# Varying a nanobody against a KTSC domain-containing protein

The target is a KTSC domain-containing protein from Pseudomonadota.

Target sequence: MHTANSIPLMKVTSSQIAAIGHNPATETLAIQFFHKGAPGNVYHYHNFSAAEYTAFAGAESIGRHFKQHIKPHAQKHPYQNMGVPSATPAAEVAVEQQKQEQAA

Starting nanobody, numbered sequentially rather than by an antibody scheme: DVQLVESGGGLVQPGGSLRLSCAASGRIFSIYSMGWFRQAPGKEREFIGAISSSDGKTYYAVSEKGRFTISRDNSKNTLYLQMNSLRPEDTAVYYCAALVLLQGNPNRLSVYYWGQGTLVTVSS

Computed backbone of the complex, before any changes:
Amino acid sequence: MHTANSIPLMKVTSSQIAAIGHNPATETLAIQFFHKGAPGNVYHYHNFSAAEYTAFAGAESIGRHFKQHIKPHAQKHPYQNMGVPSATPAAEVAVEQQKQEQAA
Amino acid sequence: DVQLVESGGGLVQPGGSLRLSCAASGRIFSIYSMGWFRQAPGKEREFIGAISSSDGKTYYAVSEKGRFTISRDNSKNTLYLQMNSLRPEDTAVYYCAALVLLQGNPNRLSVYYWGQGTLVTVSS
């Protein structure tokens, strides 16, 4: 039995992963992989905490993080193919990066 | 439960200053980056700035020109927005937000929790 919930996705820079998202209430990670060079199906990974998602989303390489910390642990993170995405992408904004005034 | 509660809004004269506060649960402050948005009447919600949970860096929307300063006090689980040199066009409902910066990129963010908002009116 699987849960068919939509999770908003945000595009990432990766050769293998097109977009990611998270639902912290259901602890569900959503990953959209590329298929033949275009965004493909969305997979849901369960038992995925908000802290784990923040680490994943902030990783230098989204693809490497998935391969090292998520993919090998299917027992911890059962997953299912959800098909094409139905969620609206997360918001993007223009920002000016401010250097921290007190350097460490 | 996730709770974000803004305070400190009110009426202020042009040129004045105001400090907004956002109290958040401790789990929110240790997990999410925190930010401020505002929504003026008839306009879309607008990003003001954020402070990253991972490295403490601050990011500001290009339009702010250094009048606003975001800070946080982890011992009090409180986010602040110091607003100086206020103008009538700063009149808006100001929202606290818990968010994630994708790959450390402030242009790619997702908001997971919103506060209820606090009204700031800048008027003579």

Nothing here is measured: every structure and every effect on binding is a model's prediction.

## I31L

Q: How does I31L compare with the starting design, our first incumbent?

A: It probably underperforms, and by a wide margin. In the binder's CDR1 loop, Ile31 rests against target Ala50 and Ala51, and its backbone hydrogen-bonds to target Thr54. With leucine, no reliable binding pose emerges. Both side chains are hydrophobic and equal in size, so shape may be what matters, since isoleucine branches closer to the backbone.

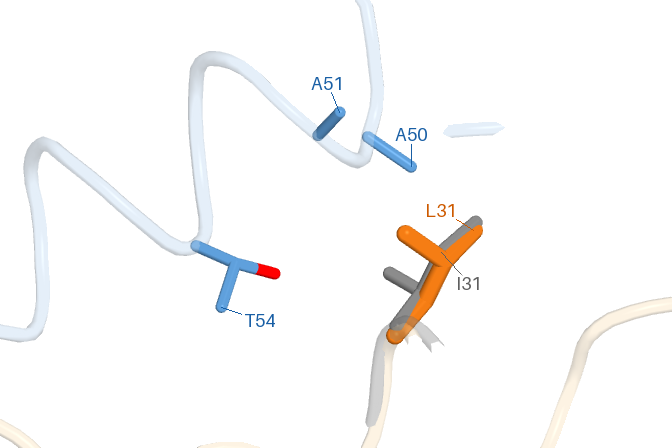
I31L near target Ala50, Ala51 and Thr54, with the old side chain gray, the new one orange and target residues blue. Each close-up shows one of several predicted models, with close polar atoms joined by dashes; the text counts only contacts that most of the models share.

## S53N + N105D

Q: Would we expect S53N + N105D to bind less well than the incumbent?

A: No, we expect better binding, and both changes carry forward. CDR2 Ser53 only grazes target Thr54, while Asn53 has no lasting contact, and neither does either residue at CDR3 position 105. The pose shifts, however: binder Arg108 gains a hydrogen bond to target Thr13 and loses its salt bridge to target Glu92. The benefit seems indirect, and we cannot assign it to either change.

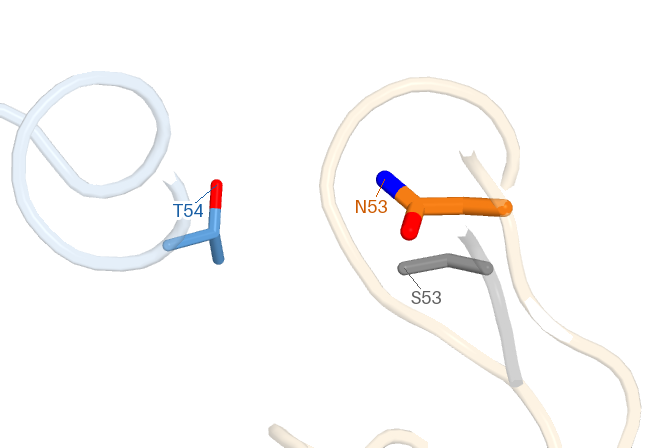
S53N beside target Thr54.

## L109I + Y112F

Q: How does L109I + Y112F affect the thermodynamic favorability of binding?

A: It is predicted to go up, making this the new incumbent. Both positions lie in CDR3. Leu109 brushes target Met10, and Ile109 brushes Met10 and Val95. Phe112 sits against target His22, Pro24 and Tyr53 just as tyrosine does, so the hydroxyl looks dispensable. Such similar contacts leave the gain unexplained.

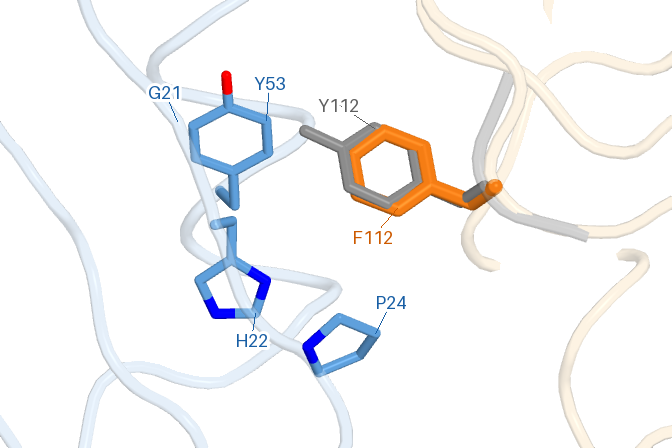
Y112F among target Gly21, His22, Pro24 and Tyr53.

## P106N

Q: A colleague expects P106N to bind more poorly than the incumbent. Do you agree?

A: Yes, binding is predicted to be far poorer. Pro106 in CDR3 only skims target Gln97, yet the asparagine variant cannot be placed on the target with confidence. Proline restricts the backbone, so its value may lie in holding the loop in shape.

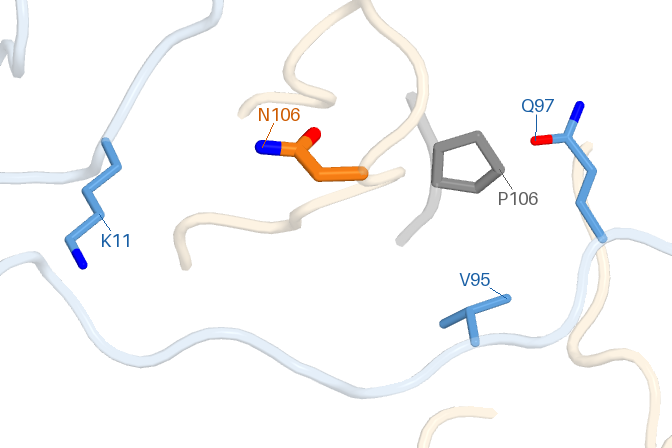
P106N overlaid on the incumbent's pose, near target Lys11, Val95 and Gln97.

## N107R + F112E

Q: After N107R + F112E, is the binder predicted to attach better than before?

A: No, it is expected to attach much less well, and no dependable pose appears. In the incumbent's CDR3, Asn107 lightly touches target Gln97, and Phe112 lies against target His22, Pro24 and Tyr53. A charged glutamate seems a poor partner for those rings, although the arginine may also contribute to the loss.

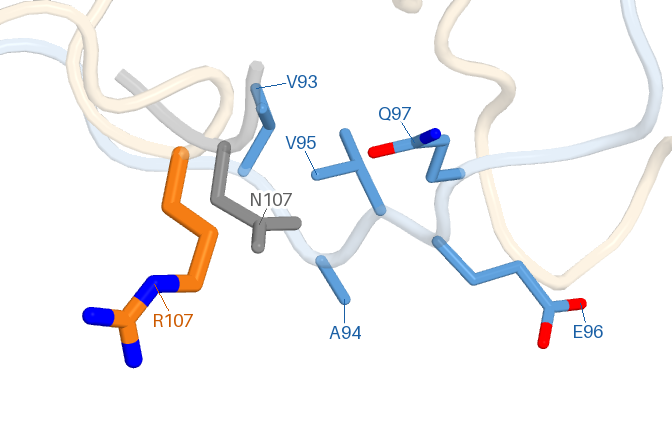
N107R alongside target residues Val93 through Gln97.

## Q103N + S110A

Q: How should we rate Q103N + S110A against the incumbent?

A: It probably falls far short, and its pose is uncertain. Gln103 in CDR3 hydrogen-bonds to the backbone of target Thr13, pairs backbone to backbone with target Ala57 and leans on target Ile62. Binder Ser110 merely grazes target Met10. Asparagine keeps the amide but is one carbon shorter and may not reach, though this pair does not isolate that effect.

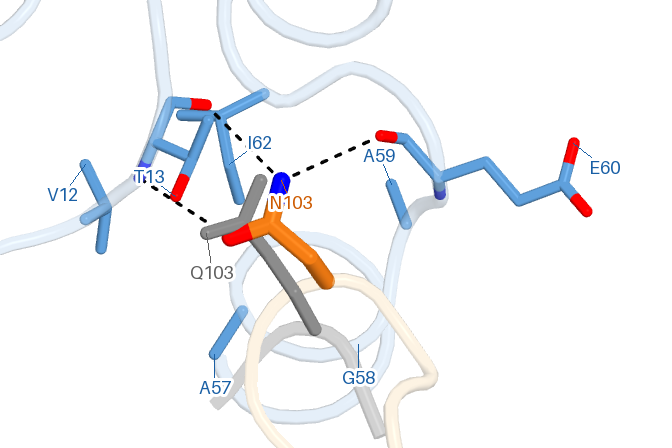
Q103N with nearby target residues including Thr13, Ala57 and Ile62.

## N107Y

Q: Is N107Y expected to bind less well than the incumbent?

A: Yes, weaker binding is predicted, so the incumbent stays. Binder Asn107 hardly meets target Gln97, whereas Tyr107 settles against target Val95. An aromatic ring on a hydrophobic side chain sounds favorable, and the contacts do not explain the loss. An added contact need not improve a design.

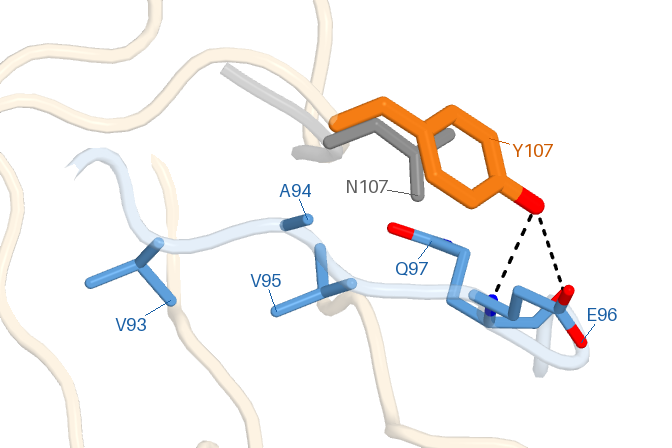
N107Y alongside target residues Val93 through Gln97.

## G56D + L102D

Q: What happens to the favorability of binding with G56D + L102D?

A: It drops sharply in the prediction, leaving no trustworthy pose. Gly56 in CDR2 has no stable contact, but Leu102 in CDR3 nestles among target Met10, Val12, Ile20 and Ala57. Burying a carboxylate in that hydrophobic patch would probably be costly. Losing glycine's backbone freedom could hurt as well.

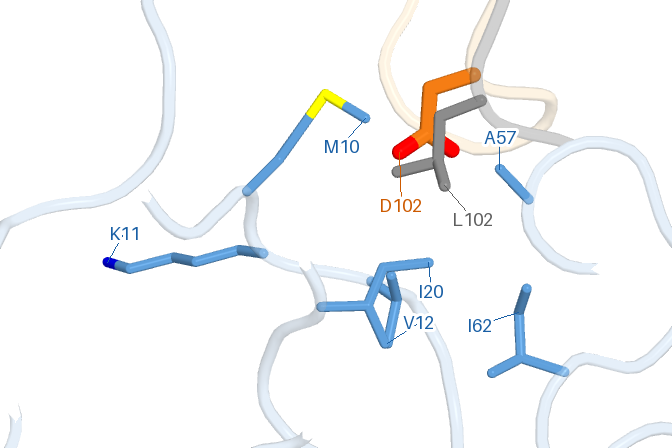
L102D overlaid on the incumbent's pose, near target Met10, Val12, Ile20 and Ala57.

## I109W + Y113M

Q: Is it true, as a colleague suggests, that I109W + Y113M is predicted to bind more poorly?

A: Yes, far more poorly by prediction, with no convincing placement on the target. Both CDR3 residues are marginal at the interface: Ile109 skims target Met10 and Val95, and Tyr113 skims target Pro24. Those light contacts explain little. Tryptophan may be too bulky, or the tyrosine may support the binder's own structure.

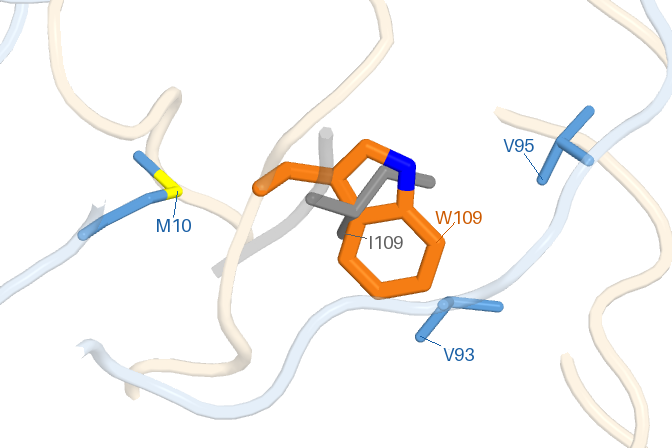
I109W overlaid on the incumbent's pose, near target Met10, Val93 and Val95.

## I31K + Q103L

Q: Can you say whether I31K + Q103L helps the binder attach?

A: It does not: modelled attachment is much worse, and the pose is unresolved. Lysine brings a charge to where binder Ile31 meets target Ala50 and Ala51. Leucine lacks the amide with which binder Gln103 bonds to the backbone of target Thr13. Either mismatch could be responsible.

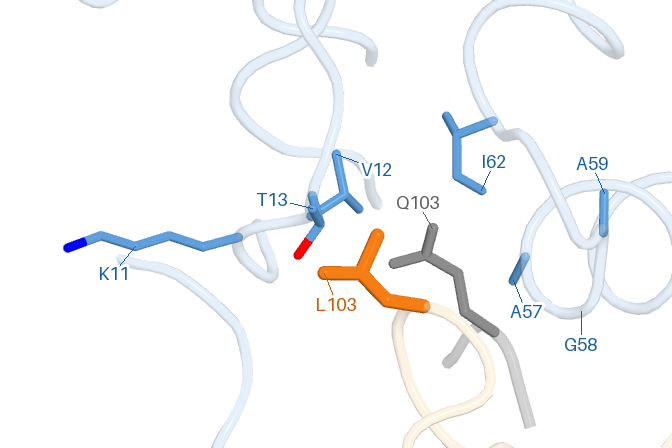
Q103L overlaid on the incumbent's pose, near target Thr13, Ala57 and Ile62.

## S110Q

Q: How does S110Q measure up against the incumbent?

A: It probably outperforms it, and we keep the change. Ser110 in CDR3 scarcely reaches target Met10. The longer Gln110 presses against target Met10 and Tyr53, and hydrogen-bonds both to Tyr53 and to the backbone of target Ile20. Since this change comes alone, it earns the credit. Glutamine appears to span a gap and deliver its amide to polar partners beyond serine's reach.

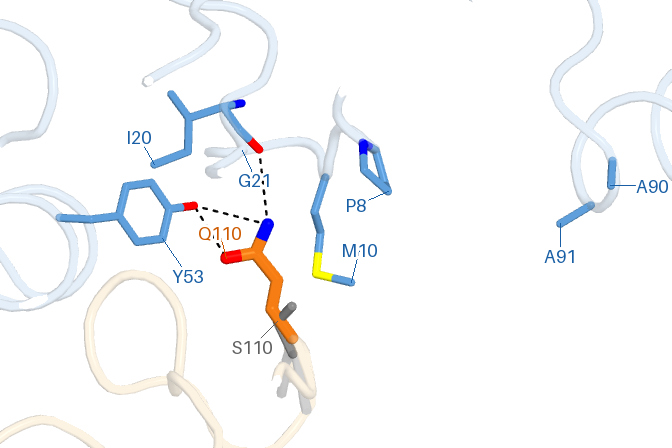
S110Q with nearby target residues including Met10, Ile20 and Tyr53.

## L102Y + Q103I

Q: Should we expect L102Y + Q103I to bind less well than the new incumbent?

A: Yes, much weaker binding is expected, without a credible pose. Binder Leu102 now fits against target Met10, Ile20 and Ala57, where tyrosine may be too large. Next door, isoleucine cannot reproduce the side-chain hydrogen bond from Gln103 to target Thr13. We cannot separate the two effects.

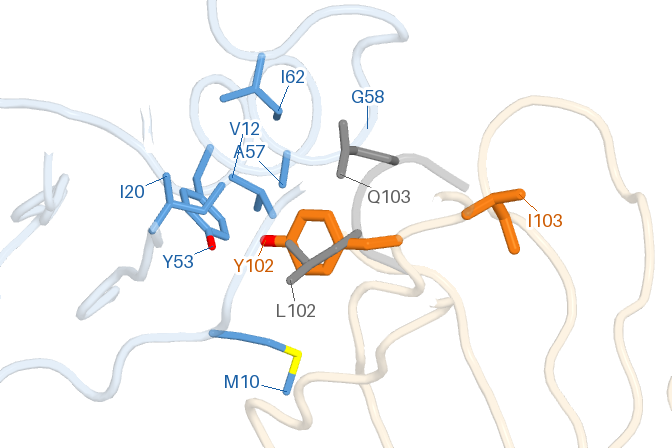
L102Y + Q103I overlaid on the incumbent's pose, near target Met10, Ile20, Ala57 and Ile62.

## I109Y

Q: How does the favorability of binding respond to I109Y?

A: It is computed to stay about the same, so the incumbent keeps Ile109. Either side chain only brushes target Met10. The pose shifts, and binder Tyr32 loses its packing against target Thr54, with no clear net cost. Position 109 evidently accepts an aromatic ring, which cautions us against blaming bulk alone for the result of I109W + Y113M.

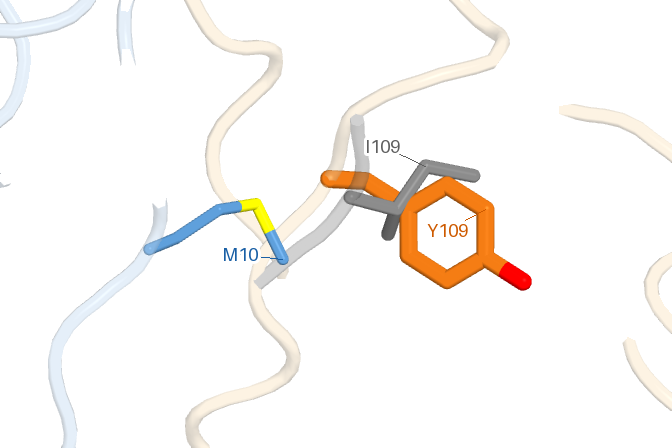
I109Y beside target Met10.

## Q103N + F112E

Q: Your neighbor says Q103N + F112E is expected to bind more poorly than the incumbent. Is that so?

A: Yes, the predicted loss is large, and no pose can be trusted. The variant shortens binder Gln103, which engages target Thr13, Ala57 and Ile62, and removes the binder ring facing target His22, Pro24 and Tyr53. Each change has already appeared in another poor variant, which casts suspicion on both without isolating either.

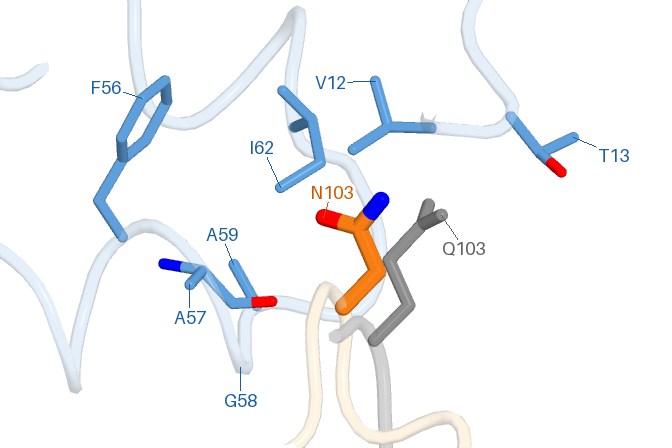
Q103N overlaid on the incumbent's pose, near target Thr13, Ala57 and Ile62.

## Y32M + Q103T

Q: Is the binder expected to hold on better after Y32M + Q103T?

A: No, its hold is predicted to be far weaker, and its placement is in doubt. Tyr32 in CDR1 lies against target Ala50 and Thr54, and methionine swaps that flat ring for a flexible chain. Threonine at binder position 103 is polar but probably too short to replace glutamine's bond to target Thr13. Both changes may matter.

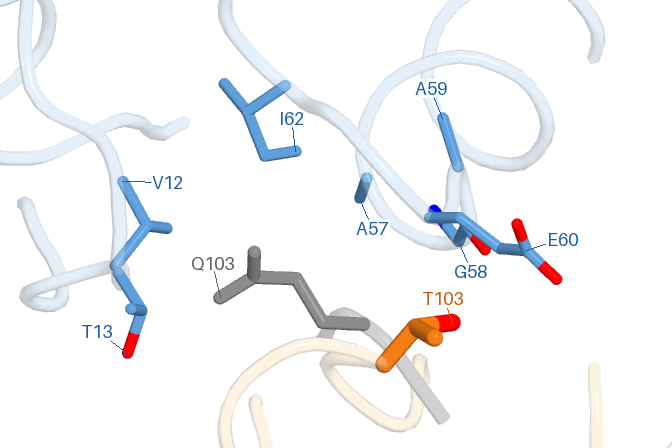
Q103T overlaid on the incumbent's pose, near target Thr13, Ala57 and Ile62.

## I31N + F112I

Q: Where does I31N + F112I stand relative to the incumbent?

A: Probably far below it. Binder Asn31 keeps isoleucine's contacts with target Ala50 and Ala51 and makes a backbone hydrogen bond to target Thr54, which the incumbent no longer has. Binder Ile112 retains target Pro24 but loses His22 and Tyr53. Elsewhere, binder Arg108 gains a hydrogen bond to the backbone of target Lys11, while binder Tyr32 stops packing against Thr54. The missing ring is a plausible cause, though Asn31 may share the blame.

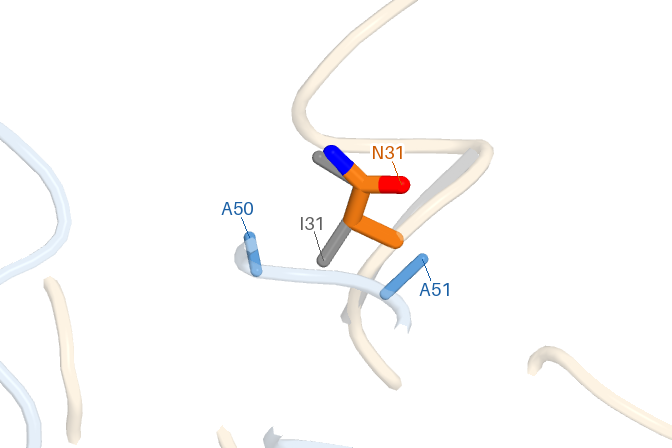
I31N near target Ala50 and Ala51, with the incumbent overlaid on the variant's pose.

## What this target wants from a binder

The best design carries S53N + N105D + L109I + S110Q + Y112F. It ranks far above the start, and its interface is predicted with confidence.

Final sequence: DVQLVESGGGLVQPGGSLRLSCAASGRIFSIYSMGWFRQAPGKEREFIGAISNSDGKTYYAVSEKGRFTISRDNSKNTLYLQMNSLRPEDTAVYYCAALVLLQGDPNRIQVFYWGQGTLVTVSS

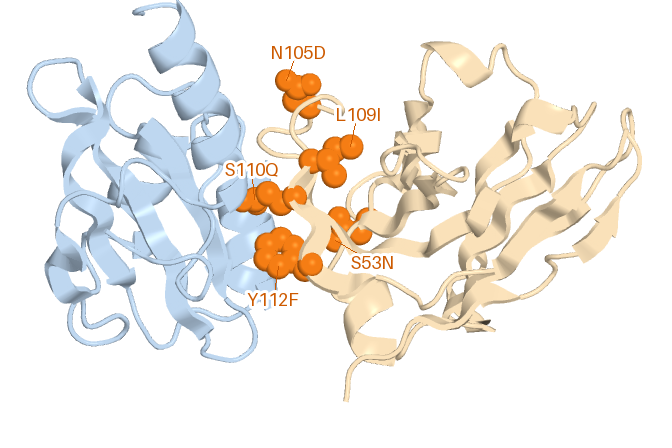
The whole final complex, with the target pale blue, the binder pale orange and side chains that differ from the start as orange spheres.

The predictions favor an interface carried mainly by CDR3. They favor an aliphatic leucine at binder position 102 against target Met10, Ile20 and Ala57, and an aromatic ring at 112 against target His22, Pro24 and Tyr53. They also favor long, neutral amides that reach the target's backbone: Gln103 to Thr13, and Gln110 to Ile20, with a further bond to Tyr53. Binder Val100 adds packing against target Tyr53, and binder Arg108 hydrogen-bonds to target Thr13. In CDR1, the branched Ile31 and aromatic Tyr32 cover the target helix at Ala50, Ala51 and Thr54.

At the binder's margins, the predictions favor keeping Pro106 and Asn107, while position 109 accepts isoleucine or tyrosine. They disfavor even the conservative leucine at 31. They also disfavor variants that put charge at 31, 102 or 112, enlarge Leu102, shorten or remove the amide side chain at 103, or drop the ring at 32 or 112, although those warnings rest on paired changes.